Nanobody design against the RNA polymerase subunit Rpo11

The target was DNA-directed RNA polymerase subunit Rpo11 from Candidatus Micrarchaeota.

Target sequence: MEVKVLAKEKNVLELELEGGDRSLAQVIAERLNQEKDVDFAAYKVDHPLVSDPRLYVRTKKGDPVKLVLDTLKEIKKEVADFRKQFVEISK

Starting nanobody, numbered sequentially along the chain: QVQLVESGGGSVQAGGSLRLSCAASGVTLSNLDLGWFRQAPGKQREFVAAITPRDGSTYYADSVKGRFTITRDNAKNTMYLQMDSLKPEDTAVYYCNALTTGEDSDDDDYWGQGTQVTVSS

Predicted complex (target, then binder):
């Protein structure tokens, strides 16, 4: 997966996730929409068989790149916690 | 001076259609990140649809995908929201929005006055 930056402005970030999974764009957008400094985040896949996912973020304030990074850190922690609990299940 | 004016709101029965318009003066919409937002009584304003200046890419809230279509007519300097298969939960005041972008912008967010959409069951 490679991240292409389509737009990077003070309050706008648009990305294309080349070779990426739609679910990743969707989860990032859903989490960003819970942030008070985010106007909205949205994702799309125009042609599911041939198009890469896109992610669009507009902020009220704050750097949209930093907000995405912070969201990725939160997702990483949740996955780590799930994995830890799954070790208990495997016993 | 920048002015965004919504029109086309009204009352309609569930399953019906409406087309909202956002006419702009004092700014050229083709160069801006554009959007529609809505706010129901007692709720926070939520995103509905967006269209980008670069390639005209459109984005939609999951609740309206497949039912709503955002378009832009650069010759008329007007943005539209076609709303089909309307549901009572679509009842809200709808706002058009334009964001100036780039490092030279003053972070100007332009908002219309809002137009009421009421969908009865």
């Amino acid at each position: 997966m490679e991240v292409k930056v389509l737009a990077k402005e003070k309050n706008v970030l648009e990305l294309e996730l080349e070779g990426g999974d739609r679910s990743l764009a969707q989860v990032i957008a859903e989490r960003l929409n819970q942030e008070k400094d985010v106007d909205f985040a949205a994702y799309k896949v125009d042609h599911p068989l041939v198009s890469d996912p896109r992610l669009y973020v507009r902020t009220k304030k704050g750097d949209p790149v930093k907000l995405v990074l912070d969201t990725l850190k939160e997702i990483k922690k949740e996955v780590a916690d799930f994995r830890k609990q799954f070790v208990e299940i495997s016993k | 001076q920048v002015q965004l004016v919504e029109s086309g709101g009204g009352s309609v029965q569930a399953g019906g259609s409406l087309r909202l318009s956002c006419a702009a003066s004092g700014v050229t919409l083709s160069n801006l990140d554009l959007g529609w937002f809505r706010q129901a009584p007692g709720k926070q304003r939520e995103f509905v649809a967006a269209i980008t200046p670069r390639d005209g890419s459109t984005y939609y809230a999951d609740s309206v995908k497949g039912r709503f279509t955002i378009t832009r007519d650069n010759a008329k300097n007007t943005m539209y929201l076609q709303m089909d298969s309307l549901k009572p939960e679509d009842t809200a005041v709808y706002y058009c929005n334009a964001l100036t972008t780039g490092e030279d912008s003053d972070d100007d967010d332009y908002w219309g006055q809002g137009t009421q959409v009421t969908v009865s069951s």

All structures and binding outcomes described here were predicted by computation, and none was measured.

Trial 1 made the change L99→R, for a predicted gain over the starting design. In the binder's CDR3, leucine had simply rested against target R58. Arginine kept that contact, formed a salt bridge with target D39, lay along target K60 and hydrogen-bonded to the target backbone at T59 and K60. Binder D33 also gained a salt bridge to target R58. The long side chain and its hydrogen-bond donors appeared to be worth the cost of placing a positive charge near R58. This variant became the working design.

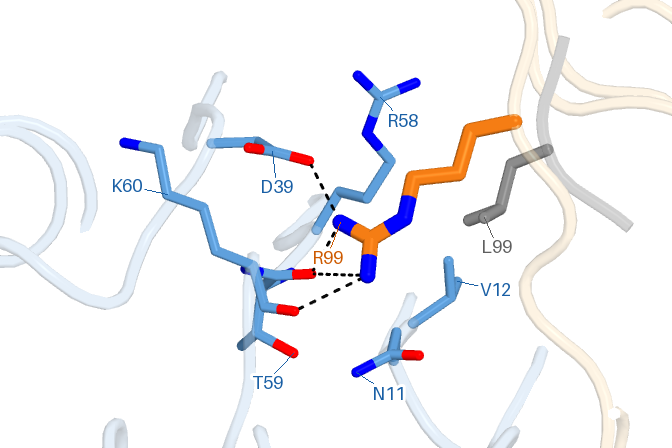
L99→R with target N11, V12, D39, R58, T59 and K60, showing the old side chain in gray, the new one in orange and target residues in blue. In every panel, a dashed line is a polar contact in that particular model; only those that persist from model to model count as bonds in the text.

Trial 2, A50→F, brought a large predicted loss. The small CDR2 alanine had sat against target F40, and phenylalanine touched both F40 and Y56. Over in CDR3, however, binder R99 lost its hydrogen bond to the target K60 backbone, and binder T101 lost contacts with target K10 and V12. The ring may have been too bulky to fit without shifting the rest of the interface. A50 was kept.

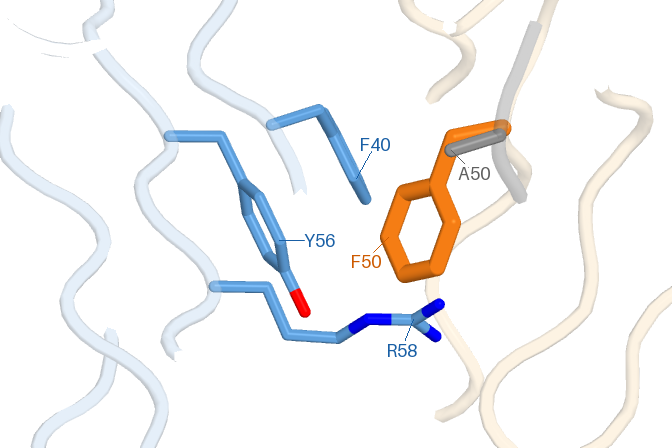
A50→F with target F40, Y56 and R58.

Trial 3 combined Y59→W + T100→S and gave a predicted gain. In CDR2, tyrosine had lain against target E14, A42, Y43, K44, R54 and Y56. Tryptophan gave up the tyrosine's hydrogen bond to E14 but covered the same strand residues and reached L55 as well. Binder S105 gained a hydrogen bond to target N11 and binder D106 a salt bridge to target K10, while binder T101 lost its backbone bond to K10. The broader ring plausibly suited this surface, and neither residue at CDR3 position 100 made a lasting target contact, but the credit could not be divided. Both changes entered the working design.

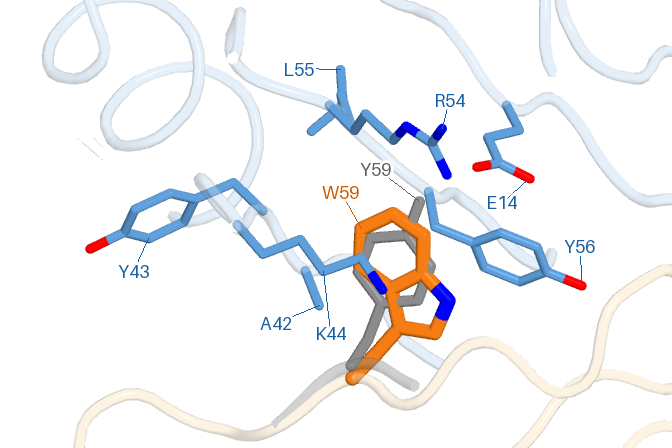
Y59→W with target E14, A42, Y43, K44, R54, L55 and Y56.

In trial 4, R99→I led to a large predicted loss. Isoleucine still touched target R58 but had no polar group to replace arginine's bonds to target D39, T59 and K60. The salt bridges from binder D33 to target R58 and from binder R54 to target E14 also disappeared. Hydrophobic contact alone seemed insufficient here, and R99 stayed.

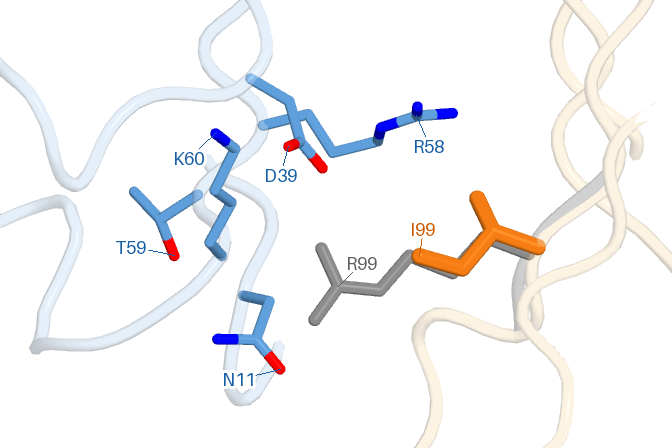
R99→I with target N11, D39, R58, T59 and K60.

Trial 5, D106→K, left predicted binding essentially unchanged. Reversing this CDR3 charge removed the salt bridge to target K10, and lysine found no stable partner. Neighbouring binder D107 paired with K10 instead, which may have compensated. The working design kept D106.

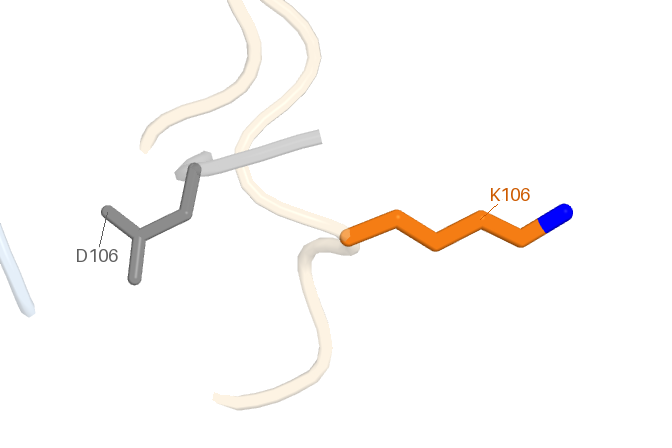
D106→K, with the old binder superimposed on the new pose and no target residue near enough to draw.

Trial 6 paired D55→E + W59→E, and the predicted loss was large. Within CDR2, D55 had formed a salt bridge with target R54, and W59 had covered the adjoining strand surface. The variant could not be placed reliably on the target, so its contacts were unknown. Replacing a broad ring with a carboxylate near target E14 was a plausible cause, although neither change was tested alone. Both were discarded.

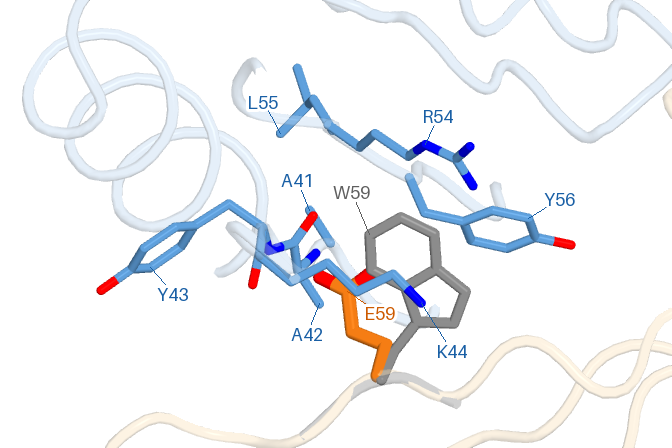
W59→E, with the variant superimposed on the earlier design's pose, beside target A41, A42, Y43, K44, R54, L55 and Y56.

Trial 7, R54→L + R99→L, produced a large predicted loss. At binder position 54 in CDR2, leucine gave up the salt bridge to target E14 and made no consistent contact. At position 99 it touched only target R58, without the polar links to D39 and the backbone. CDR3 bonds to target E9, K10 and N11 went too. This trial alone could not show which arginine mattered more, and both were retained.

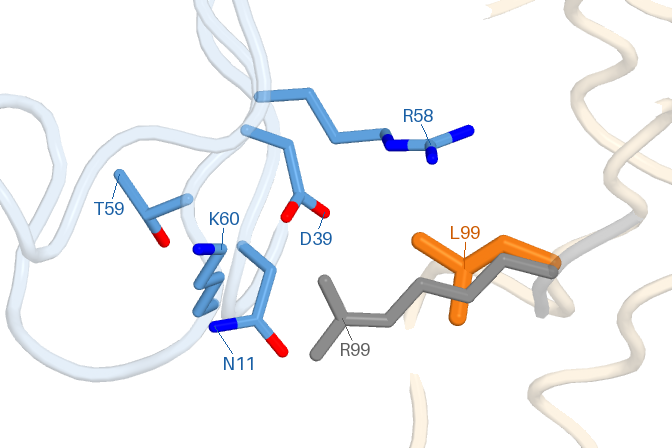
R99→L with target N11, D39, R58, T59 and K60.

Trial 8 made R99→L by itself, and a large predicted loss followed. Leucine again kept only the contact with target R58, this time with no contacts altered elsewhere. That pointed to arginine's own interactions with target D39, T59 and K60 as the source of its advantage. The change was sufficient for a loss like that in trial 7 and was not adopted.

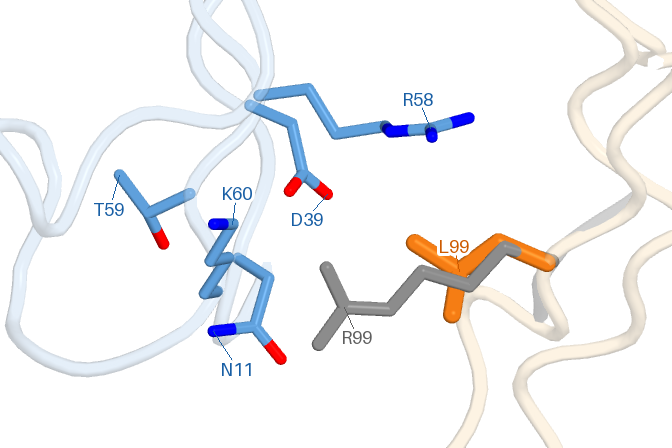
R99→L beside target N11, D39, R58, T59 and K60.

With R54→I in trial 9, predicted binding held level. The binder's arginine had bridged to target E14 while lying near the positive charge of target R54, whereas isoleucine had no regular contact. Losing an attraction and a repulsion together may have roughly cancelled. The result also suggested that position 99 had driven the loss in trial 7. Binder R54 remained in the working design.

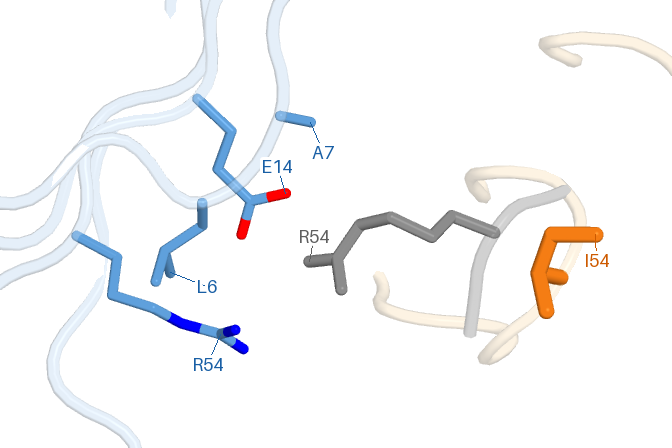
Binder R54→I with target L6, A7, E14 and R54.

Trial 10 introduced R99→D and incurred a large predicted loss. Aspartate made a salt bridge with target R58, but it put a negative charge beside target D39 and no longer bonded to the T59 and K60 backbone. Binder D33 meanwhile lost its own bridge to R58. Pairing with the nearby positive charge was apparently a poor substitute for reaching D39 and the backbone, and the change was dropped.

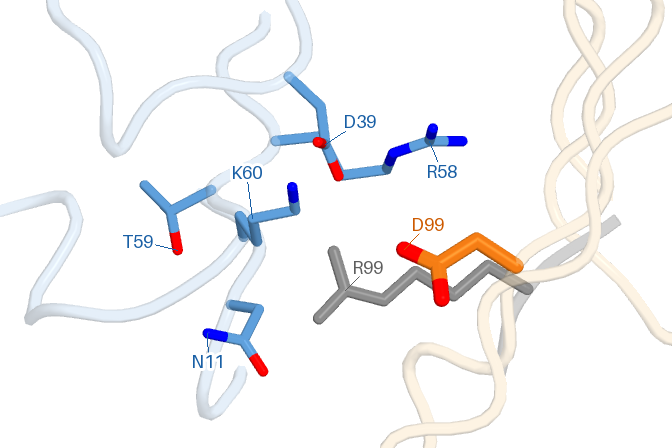
R99→D with target N11, D39, R58, T59 and K60.

Trial 11, D106→R, was neutral in the prediction. Like lysine before it, arginine gave up the salt bridge to target K10 and did not settle against the target. Binder E103 came against K10, and binder T101 against target R58. With both charge reversals tolerated, the D106 bridge looked dispensable, though the working design stayed as it was.

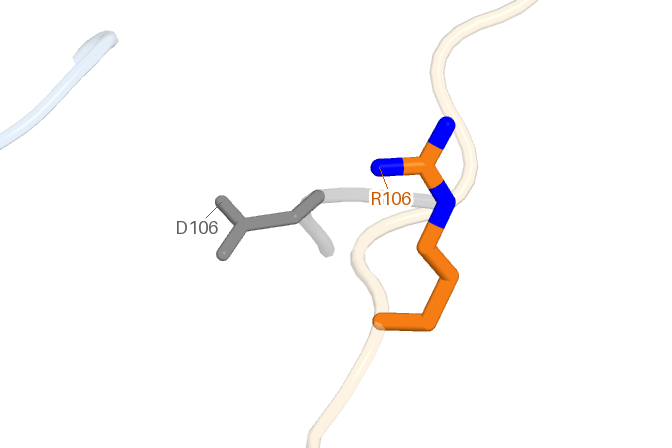
D106→R, with the old binder superimposed on the new pose and no target residue within drawing range.

In trial 12, R99→P caused a large predicted loss. Proline only grazed target R58 and supplied none of arginine's polar bonds. Further along CDR3, T101 lost contacts with target E9 and V12, and S105 lost its bond to target N11. Proline may have distorted the loop, but the missing arginine interactions were what it shared with leucine, isoleucine and aspartate. R99 was again retained.

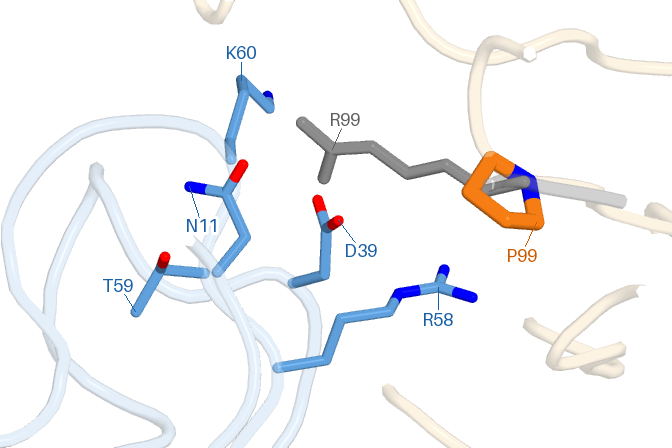
R99→P with target N11, D39, R58, T59 and K60.

Trial 13, S105→K, made no appreciable difference to predicted binding. The CDR3 serine had hydrogen-bonded to target N11, while lysine had no persistent partner. Binder R99 picked up a bond to N11, possibly offsetting this. The salt bridges from binder D55 to target R54 and from binder D106 to target K10 also vanished without evident net cost. The change was not carried forward.

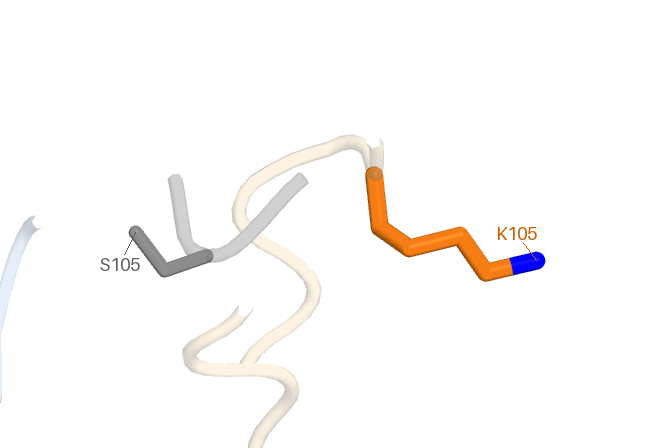
S105→K, with the old binder superimposed on the new pose and no target residue close enough to show.

After E103→Y in trial 14, the prediction stayed about even. Glutamate in CDR3 had only brushed target K10, whereas the tyrosine ring lay against E9 and K10. Other contacts shifted, with binder R99 replacing S105 as the hydrogen-bond partner of target N11 and binder D55 losing its bridge to target R54. The added aromatic contact brought no apparent net benefit, so E103 stayed.

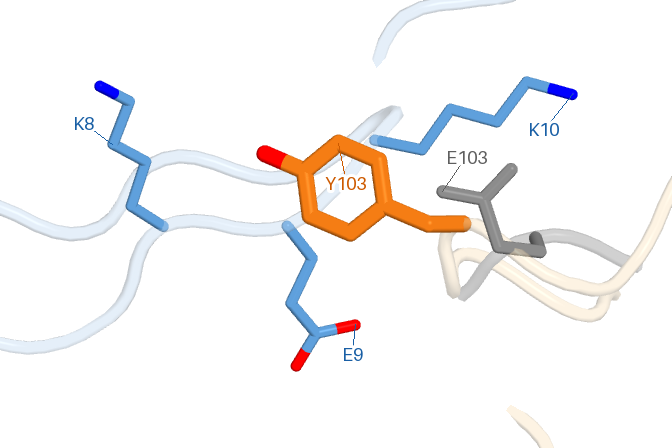
E103→Y with target K8, E9 and K10.

Trial 15 joined W59→F + T101→D and ended in a large predicted loss. The smaller ring at position 59 no longer reached target E14 or L55. In CDR3, aspartate kept contact with target V12 and bonded to the N11 backbone, but it replaced threonine's hydrogen bond to target E9 with a close approach of negative charges. Reduced coverage, repulsion or both could have been responsible. Neither change was kept.

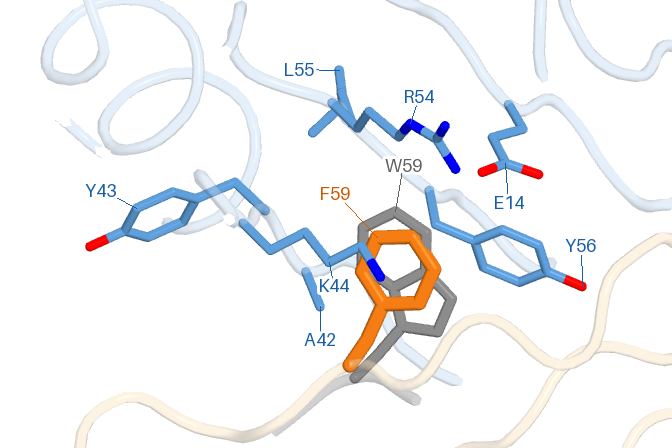
W59→F with target E14, A42, Y43, K44, R54, L55 and Y56.

Trial 16, L34→V, yielded a predicted gain. Neither side chain at this CDR1 position was in sustained contact with the target. Adjacent binder D33 settled against target Y56 and binder R54 against target L6, while binder D109 came near the like charge of target D39. The smaller residue may have adjusted the nanobody's internal packing, but the contacts did not clearly explain the result. V34 joined the working design.

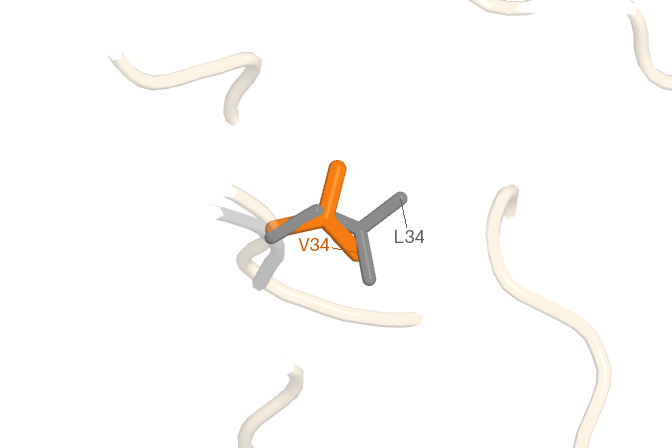
L34→V, with no target residue near enough to draw.

The best design overall carried L34→V + Y59→W + L99→R + T100→S. It showed a large predicted gain over the start, with a confidently modelled interface.

Final sequence: QVQLVESGGGSVQAGGSLRLSCAASGVTLSNLDVGWFRQAPGKQREFVAAITPRDGSTWYADSVKGRFTITRDNAKNTMYLQMDSLKPEDTAVYYCNARSTGEDSDDDDYWGQGTQVTVSS

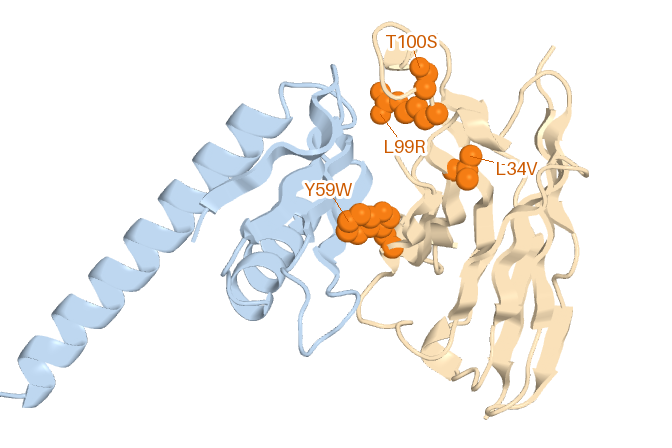
The whole final complex, with the target in pale blue, the binder in pale orange and side chains that differ from the start as orange spheres.

For this target, the predictions most clearly favored arginine at binder position 99, where it reached target D39 and the backbone of T59 and K60. Leucine, isoleucine, aspartate and proline all fared much worse in its place. They also favored a broad aromatic at position 59 over the target's strands, although tryptophan arrived with S100 and was never varied alone. Position 50 did better with a small alanine against target F40, and position 34 with valine, apparently for indirect reasons. Binder D33 against target Y56 and R58, and framework F37 and F47 against target F40, also contributed to the modelled interface but went untested.

The predictions argued against a bulky ring at position 50 and, on the weaker evidence of paired changes, against shrinking W59 or placing an acid at 59 or 101. Binder positions 54, 103, 105 and 106 tolerated the single changes tried without a predicted gain, so they appeared to be the freest to vary.